# Mutational analysis of a minibinder against a universal stress protein

The starting design was a helical, 80-residue minibinder modeled against a universal stress protein from Alphaproteobacteria. All structures were computed rather than measured, so every effect on binding is a prediction.

Target sequence: MYKHILVPVSFDAGYDYLDPFPIAKALAEPDARISLIHVLEEVPSYAISYMPDDFRAESREAIRNDLQEKAADIPNAEVWVVDGHAGRTILDWAEEHGVDLIVMASHHPGLGDYLIGSTAARVVRHAQCAVHVMR

Starting binder sequence: SERERALRELAALLRRIRRERMSEEEVAREVRAFFRRYAGAPPSTVSLITRILFEVPLLREMDEETFRRLMERIEEAAAQ

The two are predicted to dock like this:
Amino acid sequence: MYKHILVPVSFDAGYDYLDPFPIAKALAEPDARISLIHVLEEVPSYAISYMPDDFRAESREAIRNDLQEKAADIPNAEVWVVDGHAGRTILDWAEEHGVDLIVMASHHPGLGDYLIGSTAARVVRHAQCAVHVMR
Amino acid sequence: SERERALRELAALLRRIRRERMSEEEVAREVRAFFRRYAGAPPSTVSLITRILFEVPLLREMDEETFRRLMERIEEAAAQ
């Protein structure tokens, strides 16, 4: 049983099919913290000119609201939207906040795969805590 | 759906950028207008269109097969 479970949420196609919350709840101690995190990736400098000035702020708010909805039925749930590189930020956040389990989906093929490498593989390789990868 | 419409509209824009050899300033203007139009879309839609954004600077030099594969992936995502 775990005391602080981190659940990274991605909006890539396919991630929403693999609901992590039943597993997180099953492995949680009574009164465990369950933290939902989305890492908002840095926009490369060459792409900034294509982005409206307020786009990032609107996106952050929409993501936070979506995570709040996902968390509504989870006791002791907390929601976090942080900037950074996905795998590294998840690992750093987990260490800084005493996370003892990370529950995440394996990366599904899709348009996101065309552009970005696997976050789950990086987390599994480098985590200092337990990792549950759903398939 | 809004996701399907957004992705199909983006695909059409990418084809137009490449076919018409739009200037960098016109590309930036058109792409920014597109993203502004969909800024309130669901997070999964916003994530997908943002990732496609990274391909825009590459369009002019992209070979025909790579461009075709990109368009196919966008159409597949639109059908989901």

The binder engaged the target mainly through helices 2 and 3. On helix 2, V27, A28, V31 and R32 gathered around target Y50, while F35 lay against target P52 and F55. Helix 3 ran from P43, seated among target F11, A62, I63 and D66, to P57, beside target Y46 and Y50. Between them, L48 and I52 met target L111, R51 formed a salt bridge with target D12, and F54 rested on target P44 and A47.

Each round mutated the best design so far, called the reference, and was compared with it. Residues belong to the binder unless marked as the target's.

## 1. R32W/P43R

R32W/P43R was predicted to weaken binding. In the reference, R32 on helix 2 lay against target Y50 and M51, and P43 occupied the largely nonpolar patch around target F11 and I63. The variant could not be placed reliably. A long, charged side chain may suit that patch poorly, but neither mutation was tested alone.

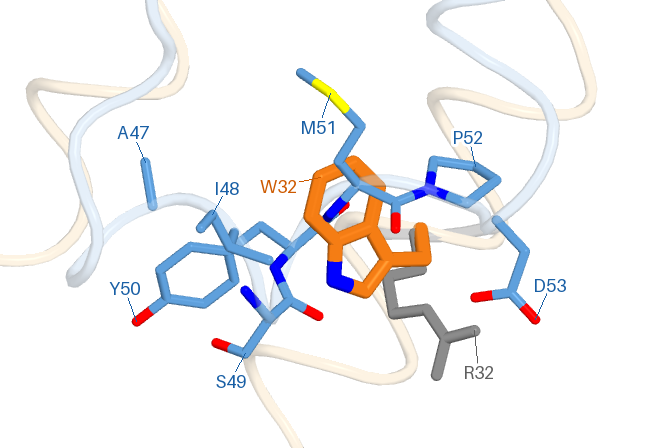
R32W overlaid on the reference pose near target Y50, M51 and P52, with the old side chain gray, the new one orange and target residues blue. Throughout, dashed lines are the polar contacts of just the one model drawn; only those that persist from model to model count as bonds in the text.

## 2. F35L/S47P

Predicted binding weakened with F35L/S47P. F35 had covered target P52 and F55, whereas S47 only grazed target F11 and D12. No dependable pose emerged for the variant. Leucine offers less surface than phenylalanine, and proline could distort helix 3, so either might have contributed.

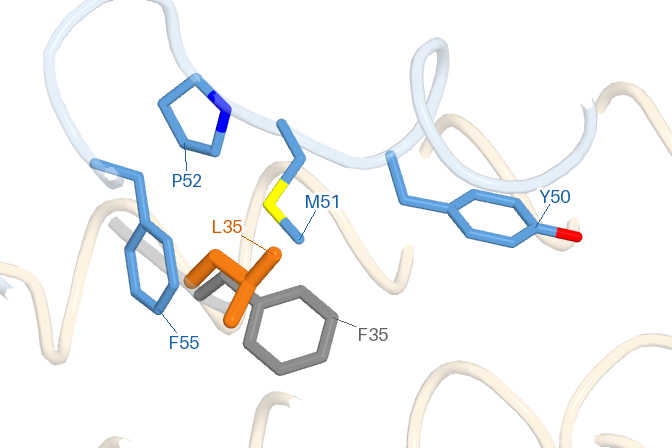
F35L beside target P52 and F55.

## 3. V46R/F54P

V46R/F54P, both on helix 3, was predicted to strengthen binding greatly and became the reference. V46 had simply touched target F55. R46 kept that contact, formed a salt bridge with target E58, and hydrogen-bonded to target S59 and the backbone of target F55. Arginine plausibly fitted because its aliphatic stem could lie along the ring while its charged tip reached polar partners.

P54 retained target P44 and exchanged target A47 for target Y46. Elsewhere, T50 and L53 gained contact with target M51, and A39 drew away from target F55. The contacts suggested R46 as the main contributor, although this round did not isolate it.

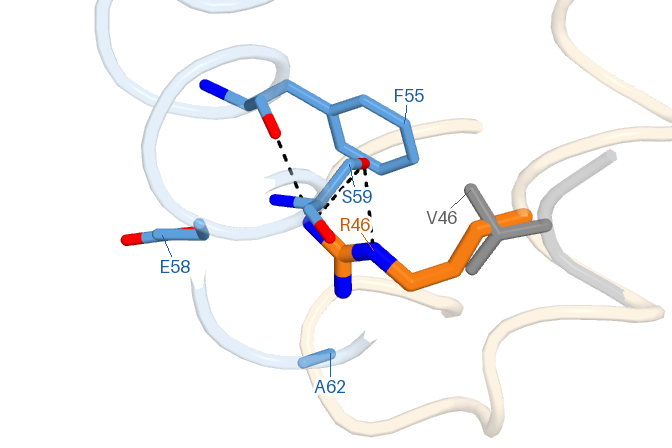
V46R with target F55, E58, S59 and A62.

## 4. S47T

S47T strengthened predicted binding and was carried forward. On helix 3, serine had marginal contact with target D12, and threonine only brushed target F11, H38 and I63. P57 also gained contact with target A47. The added methyl group may have filled a little space or settled the helix, but such light contacts did not clearly explain the gain.

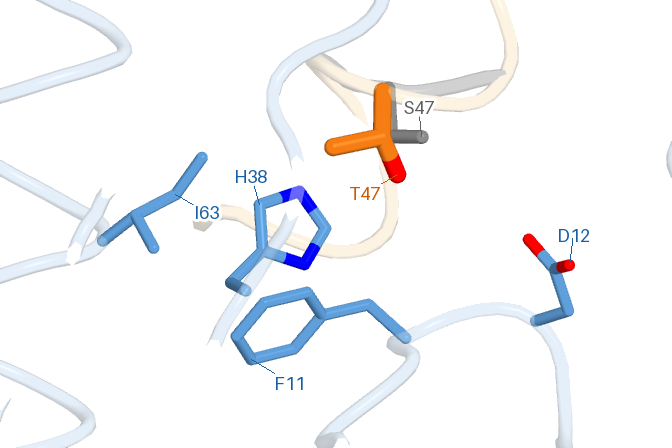
S47T near target F11, D12, H38 and I63.

## 5. R46E

The charge reversal R46E was predicted to weaken binding severely. Arginine had tied helix 3 to target F55, E58 and S59, and the glutamate variant had no reliable pose. A shorter, negative side chain would probably repel target E58 and could not donate the same hydrogen bonds.

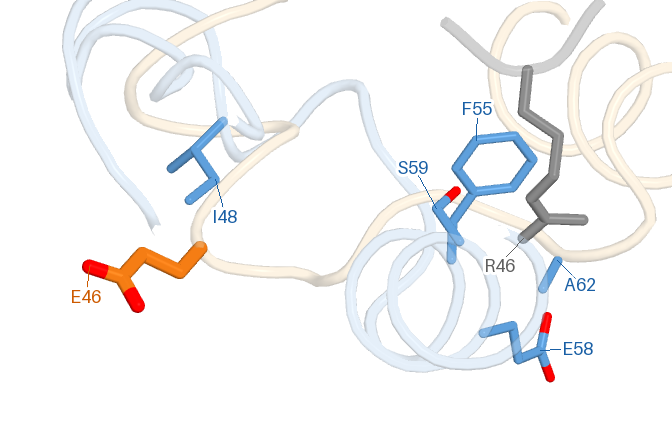
R46E overlaid on the reference pose beside target F55, E58 and S59.

## 6. A28R

A28R left predicted binding essentially unchanged and was not adopted in this round. On helix 2, arginine preserved alanine's contact with target Y50 and added a hydrogen bond to target S49. However, I49 lost contact with target F55, and T50 with target M51, which may have offset the addition.

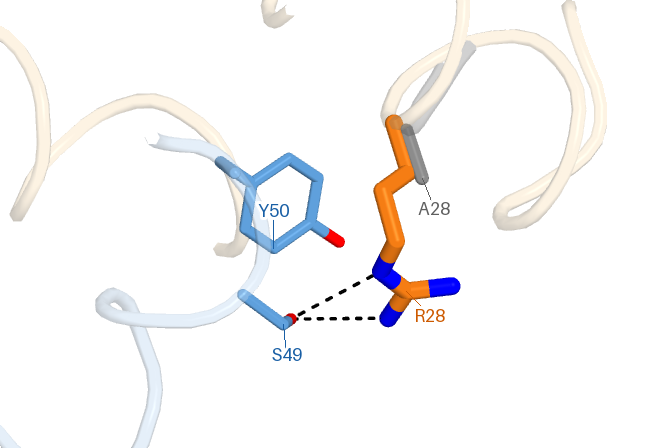
A28R beside target S49 and Y50.

## 7. A39K/I49L/E55V/R69I

Together, A39K/I49L/E55V/R69I weakened modeled binding. The loop residue A39 had scarcely reached the target, whereas K39 formed salt bridges with target D54 and E58. On helix 4, I69 met target Y114 more fully than arginine had, and on helix 3, R51 gained target I116.

Against these gains, L49 lost steady contact with target F55, V55 retreated from target L115, and P43 lost target D66. Poorer packing along helix 3 may have outweighed the new salt bridges, which often contribute little when exposed to water.

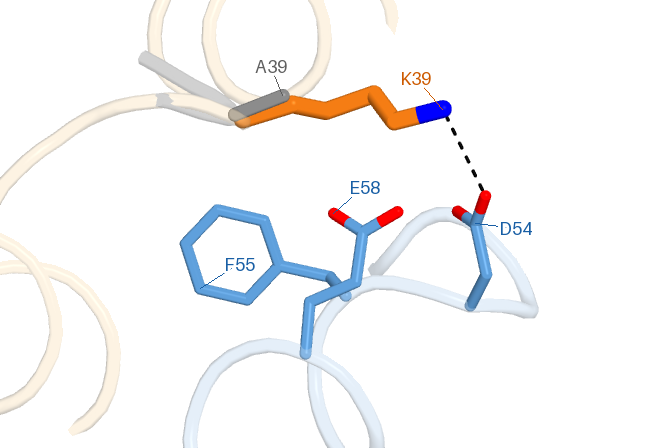
A39K with target D54, F55 and E58.

## 8. L7R

L7R was predicted to weaken binding sharply. L7, on helix 1, had only skimmed target L111, and arginine found no consistent partner. The pose nevertheless shifted: R32 lost target Y50 and its hydrogen bond to the backbone of target M51, while R36 lost target P52. The effect was probably indirect, perhaps because a charge disturbed the packing between the binder's own helices.

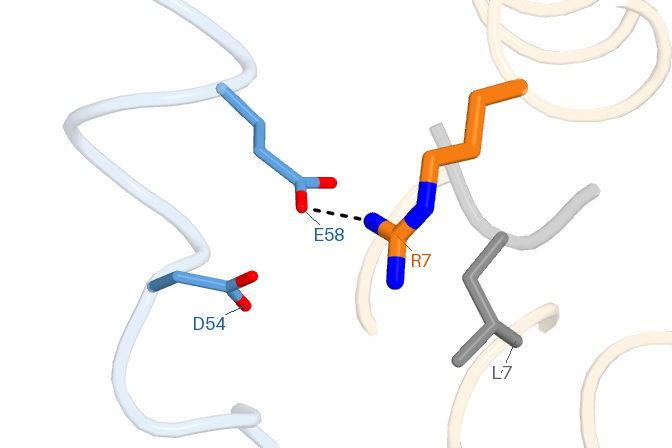
L7R with target D54 and E58, the earlier binder superimposed on the new pose.

## 9. I49Y

Predicted binding became much weaker with I49Y. Both side chains reached target F55 from helix 3, and the only contact lost was between T50 and target M51. That small difference did not account for so large an effect, though the bulkier ring may have crowded its surroundings.

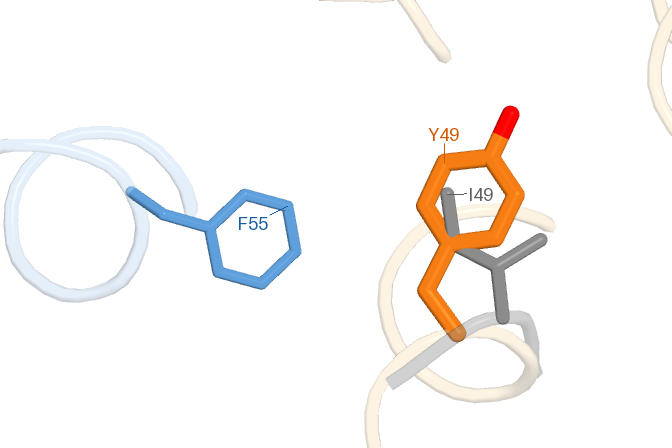
I49Y beside target F55.

## 10. V27A/A39P/P42K/R46A

V27A/A39P/P42K/R46A was predicted to weaken binding substantially. A46 lacked arginine's salt bridge and hydrogen bonds, retaining only faint contact with target F55 and S59, and A27 hardly reached target Y50. In the loop, position 39 remained marginal and position 42 had no steady partner before or after.

R32 also lost its hydrogen bond to the backbone of target M51, R36 lost target P52, and T50 lost target M51. Removal of R46 was a likely cause, consistent with round 5, but the other mutations could have shared responsibility.

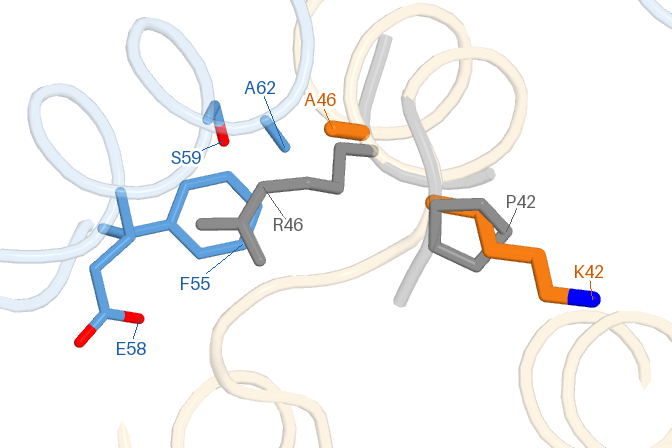
R46A and P42K with target F55, E58, S59 and A62.

## 11. A28R/R51V/P54F/L59I

The combination A28R/R51V/P54F/L59I was predicted to strengthen binding and became the reference. On helix 3, V51 gave up arginine's salt bridge with target D12 and its contact with target G112, settling instead against target L115 and I116. P54 had touched only target P44, while the restored F54 reached target V43, P44 and I116 and made a backbone hydrogen bond to target Y46.

R28 again hydrogen-bonded to target S49, and position 59 stayed without a steady contact. Because A28R alone had been neutral, a better hydrophobic fit at positions 51 and 54 was the likeliest explanation, though their contributions were not separated.

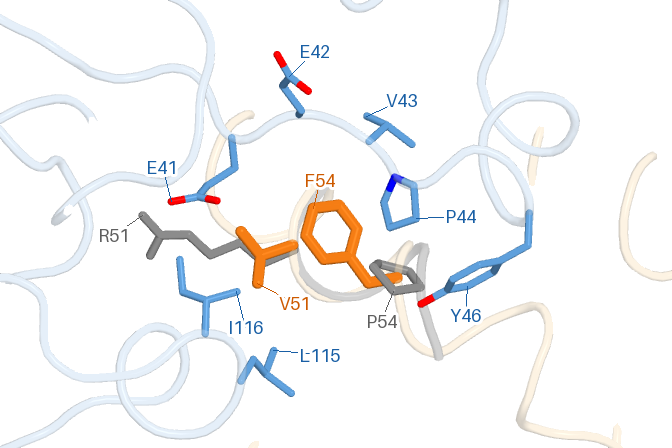
P54F and R51V among target V43, P44, Y46, L115 and I116.

## 12. V31Y/P43W/L53Y/R73V

V31Y/P43W/L53Y/R73V greatly weakened predicted binding. W43 kept target F11 but lost proline's contacts with target A62, I63 and D66. Y53 left target Y50 and M51 and only grazed target Y46. Positions 31 and 73 retained target Y50 and Y114, respectively.

The binder shifted, making new contacts with target L40, M51 and F55 while R46 lost its backbone hydrogen bond and packing at target F55 and E58. The added aromatic bulk may have prevented helix 3 from seating as before.

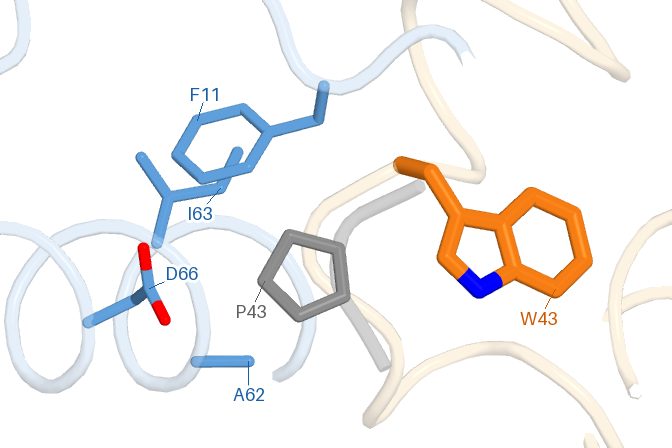
P43W with target F11, A62, I63 and D66.

## 13. P43E/R46Q/E55K/R73L

With P43E/R46Q/E55K/R73L, binding was predicted to weaken markedly. E43 retained only target F11. Q46 abandoned target F55, E58 and S59 for contact with target F11 and a hydrogen bond to target H38. K55 and L73 kept their predecessors' partners, target L115 and Y114.

F35 gained target Y50 and M51, but L48, T50 and L53 each lost contact along helix 3. As in round 12, disruption around positions 43 and 46 was a plausible cause.

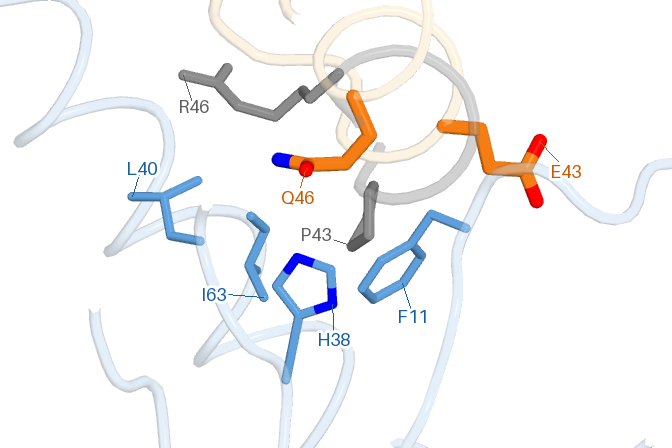
R46Q and P43E near target F11, H38, L40 and I63, the earlier binder superimposed on the new pose.

## 14. P57Y

P57Y was predicted to weaken binding. Proline had nestled among target Y46, A47 and Y50, whereas tyrosine reached only target Y46. L53 picked up target A47, but the backbone hydrogen bond between F54 and target Y46 disappeared. The compact proline apparently fitted this part of helix 3 better than a projecting ring.

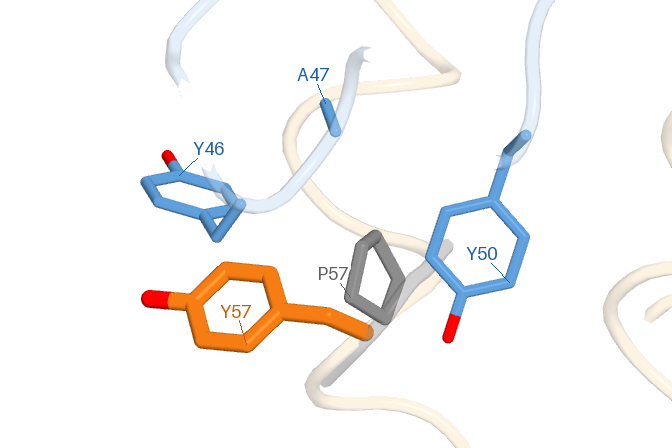
P57Y beside target Y46, A47 and Y50.

## 15. R36Y/F54L

Weaker binding was predicted for R36Y/F54L. On helix 2, Y36 preserved the contact with target P52. L54 retained target P44 but lost target V43 and I116, along with the backbone hydrogen bond to target Y46. These losses pointed to leucine's shorter reach, although an effect of R36Y could not be excluded.

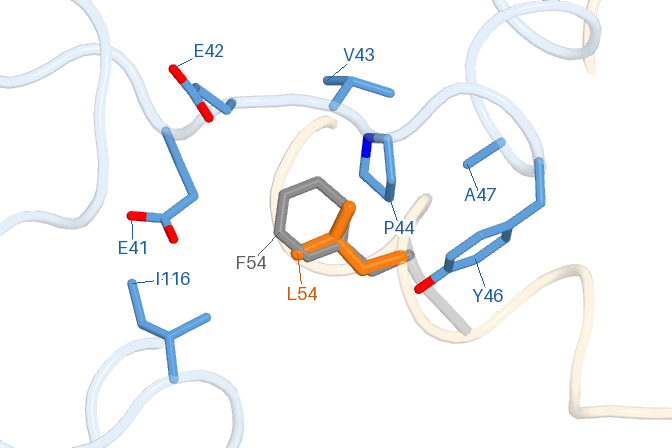
F54L with target V43, P44, Y46 and I116.

## 16. E55T

E55T made no appreciable difference to predicted binding, and the reference was kept. Glutamate had leaned against target L115 from helix 3, while threonine hardly reached it. That contact therefore seemed to contribute little.

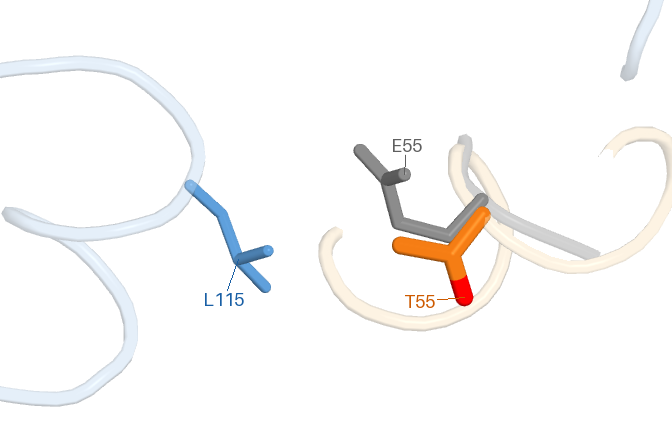
E55T beside target L115.

## 17. R28W/L70V

R28W/L70V was predicted to weaken binding drastically. R28 had hydrogen-bonded to target S49 and lain against target Y50, while L70 on helix 4 only brushed target Y114 and L115. The variant's pose was too uncertain to interpret. Tryptophan may have crowded the interface, or valine may have loosened the binder's core.

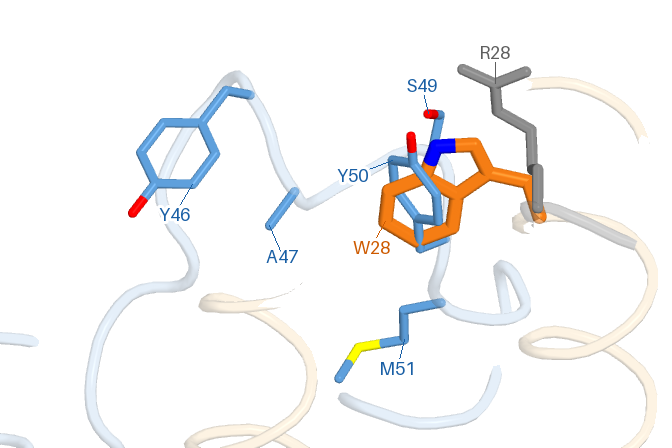
R28W overlaid on the reference pose near target Y46, S49 and Y50.

## 18. R28K

Predicted binding held about level with R28K, which was not adopted. Lysine packed less against target S49 but preserved the hydrogen bond to it and the contact with target Y50. Together with round 6, this suggested that position 28 tolerated either a small or a flexible, basic side chain.

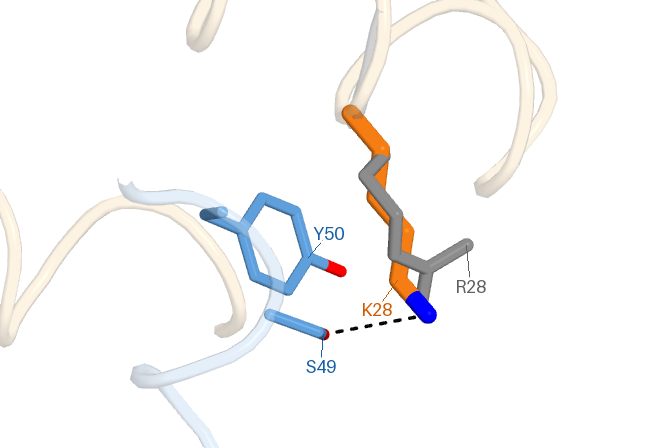
R28K beside target S49 and Y50.

## Final design and target preferences

The best design was the reference established in round 11. It differed from the start by A28R/V46R/S47T/R51V/L59I, with position 54 returned to phenylalanine. It was predicted to bind far more strongly than the starting design, and its interface was modeled with confidence.

Final binder sequence: SERERALRELAALLRRIRRERMSEEEVRREVRAFFRRYAGAPPSTRTLITVILFEVPLIREMDEETFRRLMERIEEAAAQ

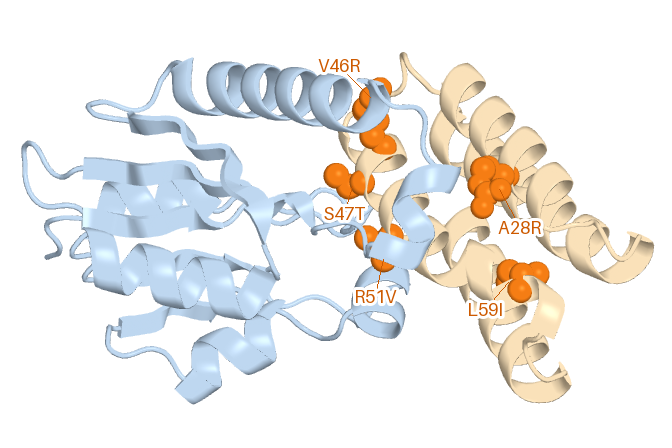
The final complex, with the target pale blue, the binder pale orange and side chains that differ from the start as orange spheres.

The predictions favored arginine at position 46, where it could pair with target E58, hydrogen-bond to target S59 and lie along target F55. Every variant that replaced it fared much worse. Along the rest of helix 3, they favored compact prolines at 43 and 57, threonine at 47, isoleucine at 49, and hydrophobic V51 and F54 facing the surface formed by target V43, P44, L115 and I116. Support for positions 43, 51 and 54 came only from combined mutations. On helix 2, the preferred design kept V27, V31 and R32 around target Y50 and aromatic F35 against target P52 and F55. Positions 28 and 55 allowed some variation.

The predictions disfavored a negative charge at 46, tyrosine at 49 or 57, and arginine in place of L7, even though that leucine hardly met the target. Overall, they favored a closely fitting hydrophobic face with one well-placed arginine over added bulk or extra salt bridges gained at the expense of packing.